# Side chains at the interface of a minibinder and a Vibrio protein

The starting design is a 93-residue minibinder that rests its second helix and third strand against a putative quinol monooxygenase from Vibrio.

Starting design: SKEEEEEEEIDAFSYIHLVREMKRLLRRYLEQKKKKEEIIEGLKEIFKRNGLDVIELDLERKSREDGSVDIHVFARLKGGEELKMRFHFRRRQ

Target: MSNINIIATLHTSAFSKESVRTAMKTVESLSRLEDGCIKYDLYEISEEFKGLPSTGGDFLVIETWKDQESLDRHAKSEHFLNLVSKFNEEELKITVQIINKLK

All structures here are modelled, and every verdict on binding comes from a computed assessment of the interface, not from a measurement.

On the binder's helix, Ile16 and Val19 cover a patch formed by target Phe80, Val84, Ser85 and Ile94, while Arg20 and Lys23 reach the target's backbone. On the strand, Glu81 pairs with target Lys76, and Leu83 and Met85 lie against target Leu81. Each variant mutates the binder and is compared with the parent sequence, meaning the best design so far.

## 1. What do Phe13Gln and Arg86Asn do together?

Predicted affinity is higher, and both mutations enter the parent sequence. Binder Phe13 only grazes target Val96, whereas glutamine's amide hydrogen-bonds to the backbone of target Ile94. Binder position 86 stops packing against target Asn82 but keeps its backbone hydrogen bonds to Asn82 and Ser85. Binder Arg27 loses its bond to target Asn88. Neither mutation can be credited alone.

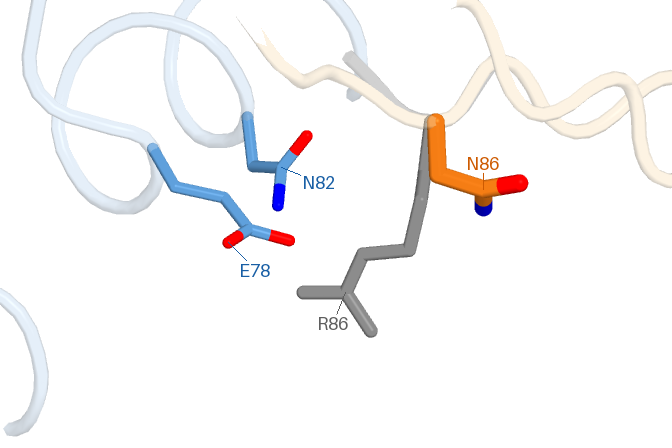
Arg86Asn beside target Glu78 and Asn82, with the old side chain gray, the new one orange and target residues blue. In every panel, a dashed line is a polar contact in that particular model; the text counts only contacts that most of the models share.

## 2. How does a variant with Glu9Lys and Ile16Glu fare?

The pair is predicted to be very harmful and is dropped. The variant cannot be placed reliably on the target. In the parent sequence, Glu9 has no stable contact, while Ile16 nestles among target Phe80, Val84 and Ile94. The cost of burying a charge in that hydrophobic patch is the likelier cause.

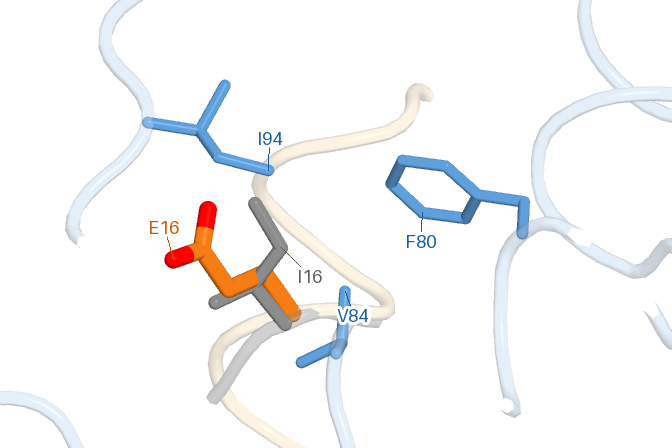
Ile16Glu with target Phe80, Val84 and Ile94.

## 3. What follows from Lys23Gln?

This variant has higher predicted affinity and becomes the parent sequence. Lysine hydrogen-bonds to the backbone of target Ser85 and Lys86; glutamine bonds to that of target Ser85 and Phe87 and rests against Asn88. Binder Arg20 gains contacts with target Val84 and Asn88, and binder Gln13 with target Val96. An amide, able to both donate and accept hydrogen bonds, may suit this loop better.

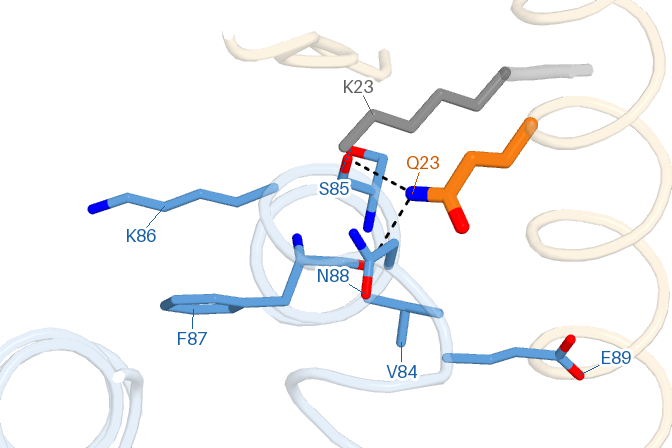
Lys23Gln alongside target residues Val84 through Glu89.

## 4. What does the charge reversal Arg20Glu do?

Predicted affinity is far lower, so arginine stays. It hydrogen-bonds to the backbone of target Val84, Phe87 and Leu92, a donor role that glutamate cannot fill. Glutamate also brings negative charge close to target Glu89, and a new salt bridge to target Lys93 apparently cannot compensate.

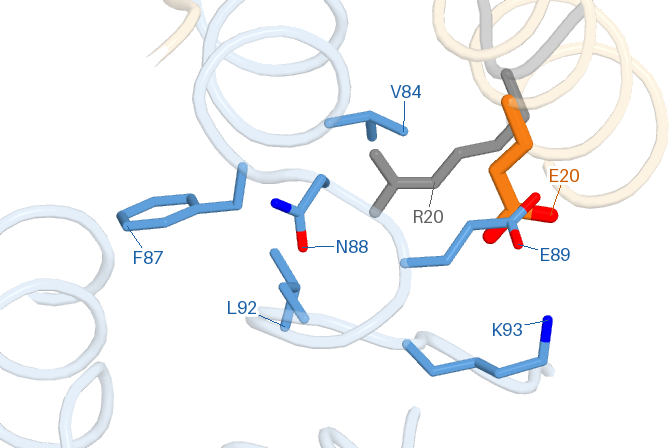
Arg20Glu among target Val84, Phe87, Asn88, Glu89, Leu92 and Lys93.

## 5. Where does Gln13Arg leave the design?

The mutation is predicted to be harmless, but offers no gain and is not kept. Arginine trades a hydrogen bond to the backbone of target Val96 for packing against that residue, and binder Arg20 loses its packing with target Asn88. The glutamine's bond seems replaceable.

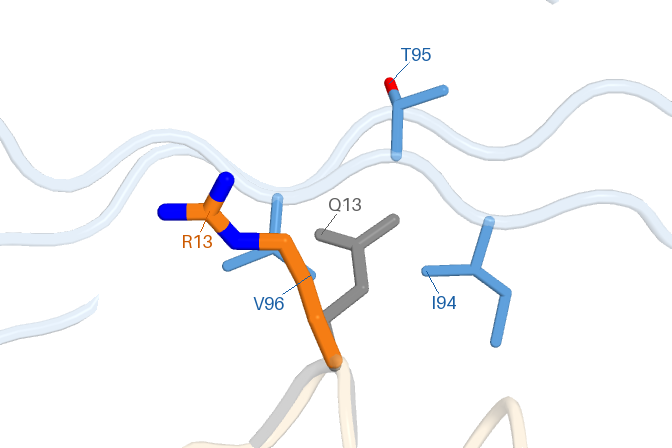
Gln13Arg next to target Ile94, Thr95 and Val96.

## 6. What is the effect of Glu81Leu?

It is predicted to be harmful, and the parent sequence stands. Leucine still lies against target Lys76 but cannot form glutamate's salt bridge with it, which suggests that the charge matters. Binder Gln13 also loses its bond to target Val96.

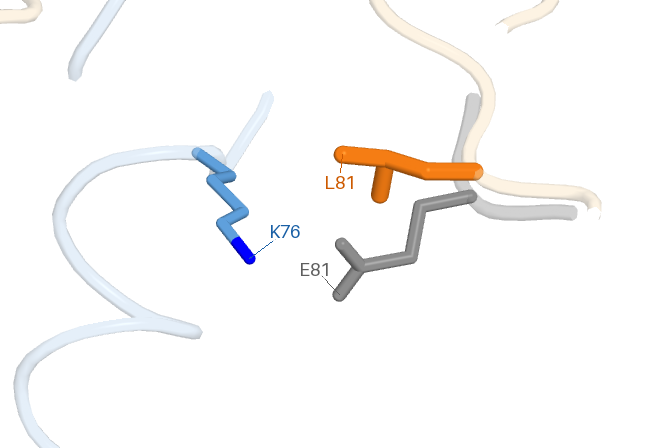
Glu81Leu beside target Lys76.

## 7. What happens with Asn86Pro and Phe87Ile?

Predicted affinity is much lower, and neither is retained. Binder position 86 loses its backbone hydrogen bonds to target Asn82 and Ser85. Proline has no backbone NH and fits strands poorly, making it the main suspect, although the isoleucine, which still touches target Ser85, may contribute. A new backbone bond from binder His88 to target Ser85 does not rescue the variant.

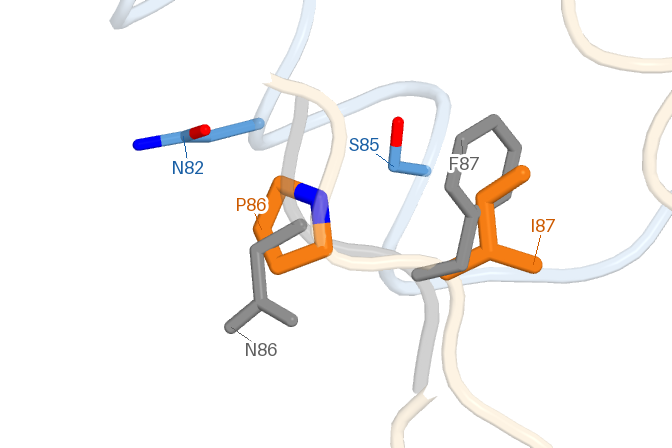
Asn86Pro and Phe87Ile with target Asn82 and Ser85.

## 8. How do Val19Ile and Asn86Ala compare with the parent sequence?

Together they are predicted to be harmless, and the parent sequence is unchanged. The larger isoleucine additionally reaches target Leu81, and binder Ala12 meets target Phe80, without evident benefit. Alanine at 86 preserves the bonds to target Asn82 and Ser85, consistent with this position working mainly through its backbone.

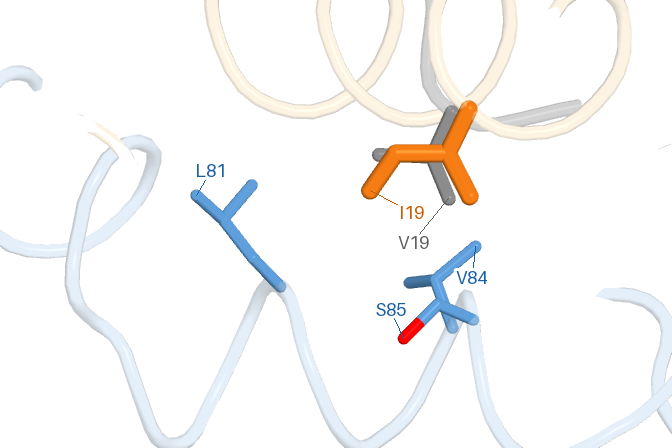
Val19Ile against target Leu81, Val84 and Ser85.

## 9. What comes of Arg92Tyr?

Predicted affinity is about the same, so the mutation is left behind. Neither side chain holds a lasting contact with the target from this loop at the binder's end, which probably explains the indifference.

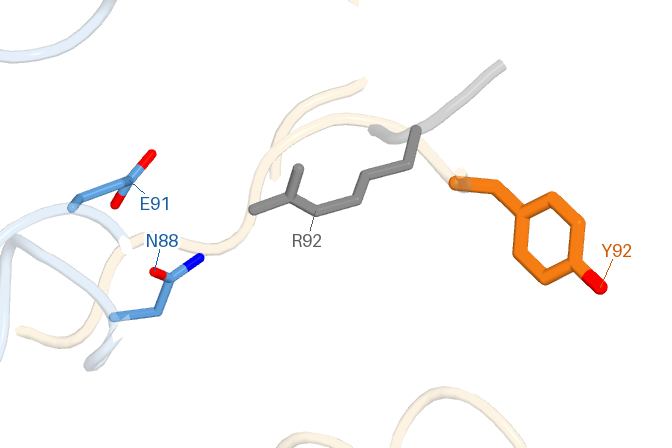
Arg92Tyr with target Asn88 and Glu91.

## 10. How does the design respond to Arg20Ile and Met85Phe?

The combination is predicted to be severely harmful and is discarded. No dependable binding arrangement emerges. Isoleucine cannot supply arginine's hydrogen bonds to the target backbone, a plausible cause given Arg20Glu. The effect of a bulkier residue at binder position 85, which normally meets target Leu81, cannot be separated out.

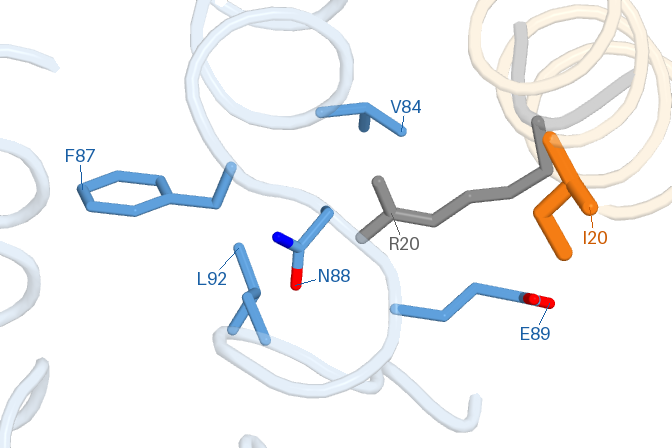
Arg20Ile, with the variant superimposed on the earlier design's pose, near target Val84, Phe87, Asn88, Glu89 and Leu92.

## 11. What results from Ile16Met with Phe87Tyr?

This variant's predicted affinity is far lower, and the parent sequence stays. The contacts do not explain why: methionine still meets target Phe80, Val84 and Ile94, tyrosine still meets target Ser85, and contacts elsewhere are gained as well as lost. Side-chain shape may matter at either position.

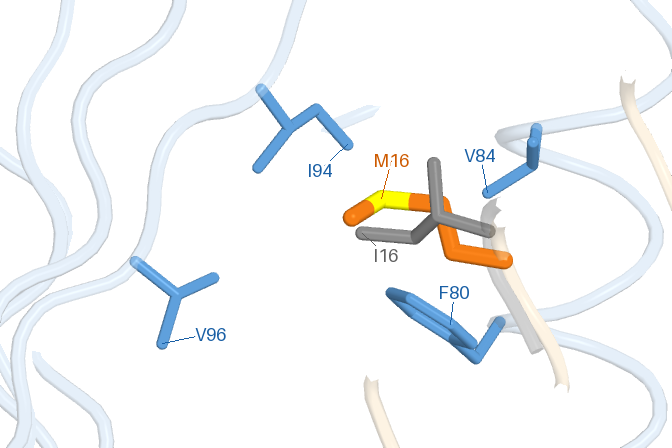
Ile16Met among target Phe80, Val84, Ile94 and Val96.

## 12. What do Glu81Gly and Leu83Lys change?

They are predicted to be very harmful as a pair and are not adopted. Glycine gives up the salt bridge and packing with target Lys76. The new lysine bonds to that residue's backbone but loses leucine's packing against target Lys76 and Leu81. Binder Lys84 also parts from target Glu78, so this end of the strand probably loosens.

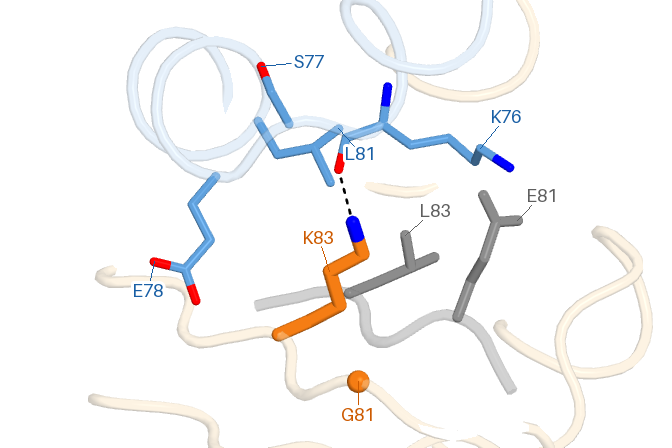
Leu83Lys and Glu81Gly by target Lys76, Ser77, Glu78 and Leu81.

## 13. How do Ala12Pro and Glu81Asp fare?

The pair is predicted to be helpful and joins the parent sequence. Alanine only brushes target Ala75 and Phe80, while proline's ring settles against both and reaches target Leu71 and Val96. Proline is often tolerated near the start of a helix. Aspartate preserves the salt bridge to target Lys76. Fuller hydrophobic packing is a plausible reason, though neither mutation is tested alone.

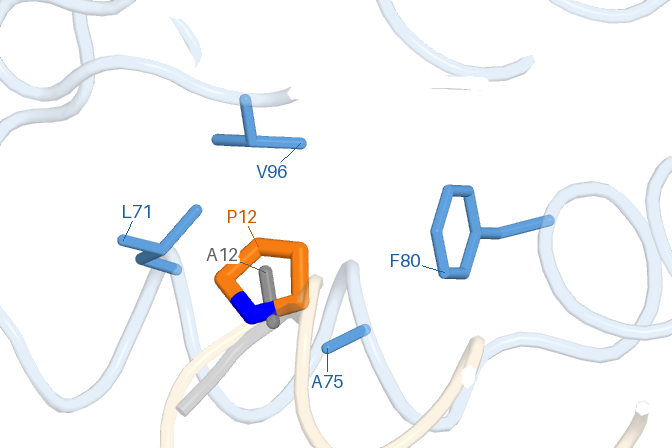
Ala12Pro with target Leu71, Ala75, Phe80 and Val96.

## 14. What is the outcome of Glu9Tyr plus Leu57Met?

Predicted affinity barely moves, and neither is carried forward. Tyrosine gives a binder loop new contacts with target Gln68 and Asp72, while binder Pro12 loses touch with target Phe80; these changes may offset each other. Position 57, in the binder's first strand, stays out of the interface.

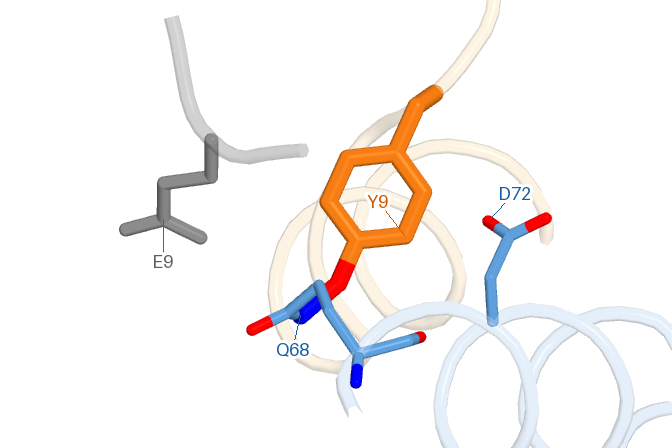
Glu9Tyr near target Gln68 and Asp72, with the old binder superimposed on the new pose.

## 15. What happens when Gln13Phe accompanies Ile71Val?

The mutations are predicted to be harmless, and the parent sequence is retained. Restoring phenylalanine removes hydrogen bonds to the backbone of target Ile94 and Val96, so those bonds appear dispensable here. Position 71, in the binder's second strand, has no regular contact with the target before or after.

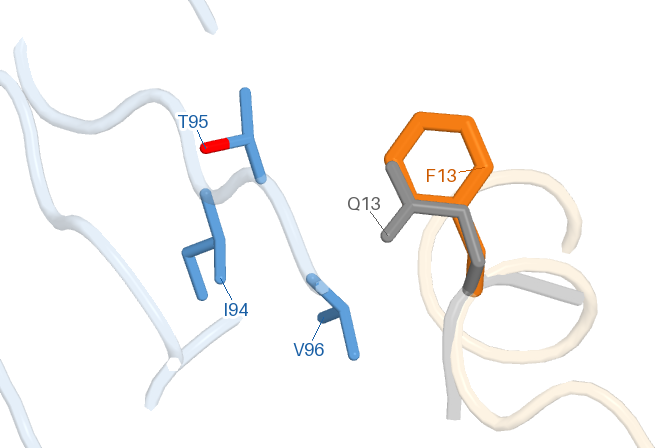
Gln13Phe beside target Ile94, Thr95 and Val96.

## 16. And when Gln13Phe accompanies Asn50Phe?

Predicted affinity is essentially unchanged, and so the variant is set aside. This time binder Phe13 leans on target Ile6 and Val96, while binder Pro12 loses contact with target Ala75 and Phe80. Position 50, in the binder's third helix, does not engage the target. Position 13 again seems tolerant.

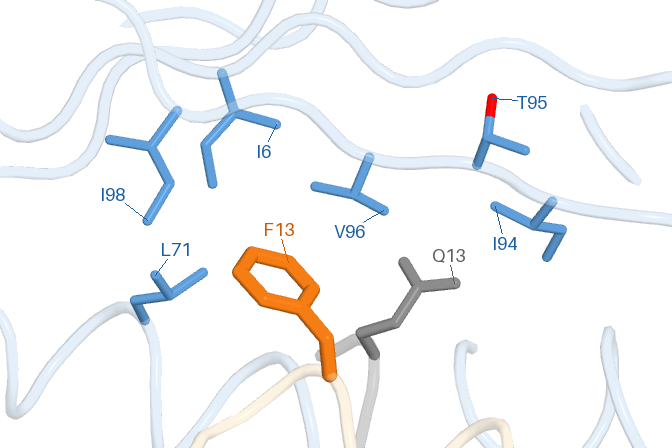
Gln13Phe with target Ile6, Leu71, Ile94, Thr95, Val96 and Ile98.

## 17. What do Glu82Gln and Met85Asp bring?

Predicted affinity is much lower, and both are rejected. Binder position 82 loses only a marginal contact with target Lys76. Aspartate at 85 gains hydrogen bonds to target Asn82 and Ser85 but sets a charge against hydrophobic target Leu81. Stripping water from that carboxylate probably costs more than the bonds return.

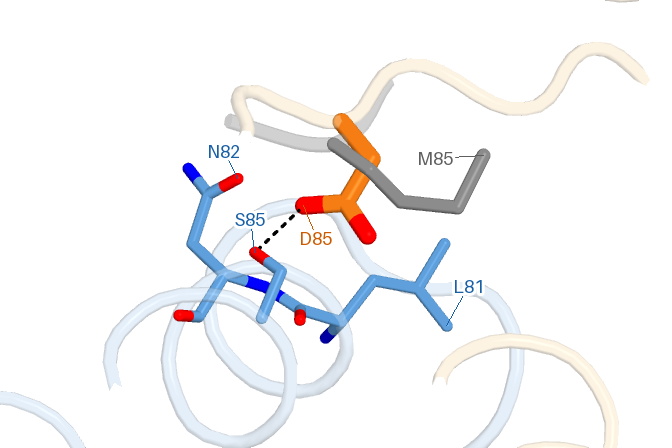
Met85Asp beside target Leu81, Asn82 and Ser85.

## 18. How does Glu9Tyr behave alongside His72Asp?

This pair is predicted to be harmless, leaving the parent sequence as it is. Tyrosine lies against target Gln68, Glu69 and Asp72, and binder Pro12 again loses target Phe80. Binder position 72, in the second strand, gives up a faint contact with target Glu78. Extra contact from position 9 seems to bring no net gain.

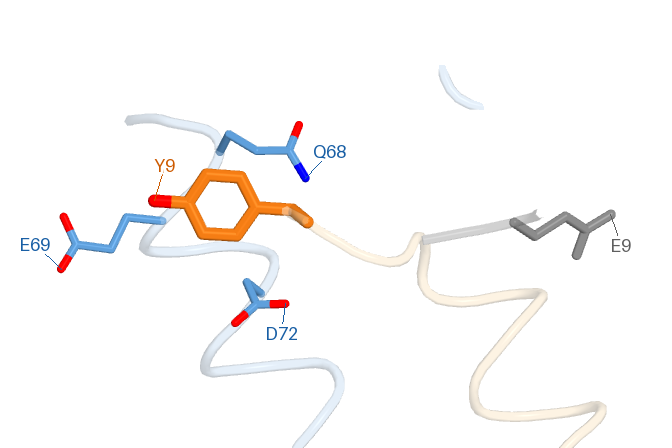
Glu9Tyr near target Gln68, Glu69 and Asp72, with the old binder superimposed on the new pose.

## The resulting design and what the target favors

The best design is variant 13, which carries Ala12Pro, Phe13Gln, Lys23Gln, Glu81Asp and Arg86Asn. Its predicted affinity is far higher than the starting design's, and its interface is modelled with confidence.

Final design: SKEEEEEEEIDPQSYIHLVREMQRLLRRYLEQKKKKEEIIEGLKEIFKRNGLDVIELDLERKSREDGSVDIHVFARLKGGDELKMNFHFRRRQ

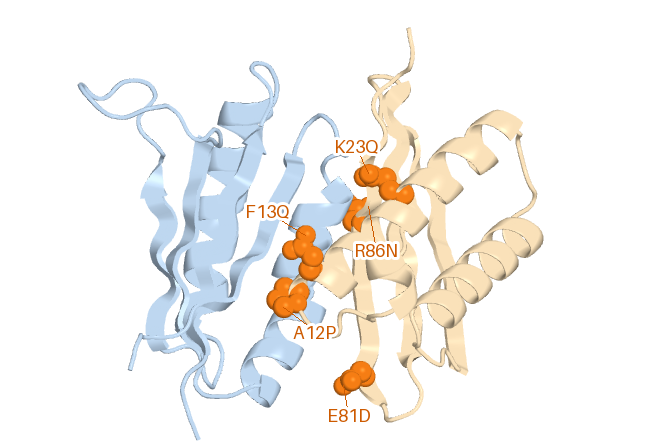
The whole final complex, with the target pale blue, the binder pale orange and side chains that differ from the start as orange spheres.

On the binder's helix, the predictions favor nonpolar residues over the patch around target Phe80 and Val84: proline at 12, isoleucine at 16, and valine or isoleucine at 19. Further along, they favor binder Arg20 and Gln23, whose side chains hydrogen-bond to the target's backbone. On the binder's strand, they favor an acid at 81 facing target Lys76, hydrophobic residues at 83 and 85 against target Leu81, and a backbone free to hydrogen-bond at 86.

Binder positions 13 and 92 tolerate the substitutions tried, as does position 9 with tyrosine. The predictions argue against replacing Arg20 or removing the acid at 81. From paired mutations only, they also disfavor charges at binder positions 16, 83 and 85 and proline at 86, and suggest caution with even conservative changes to the binder's Ile16 and Phe87.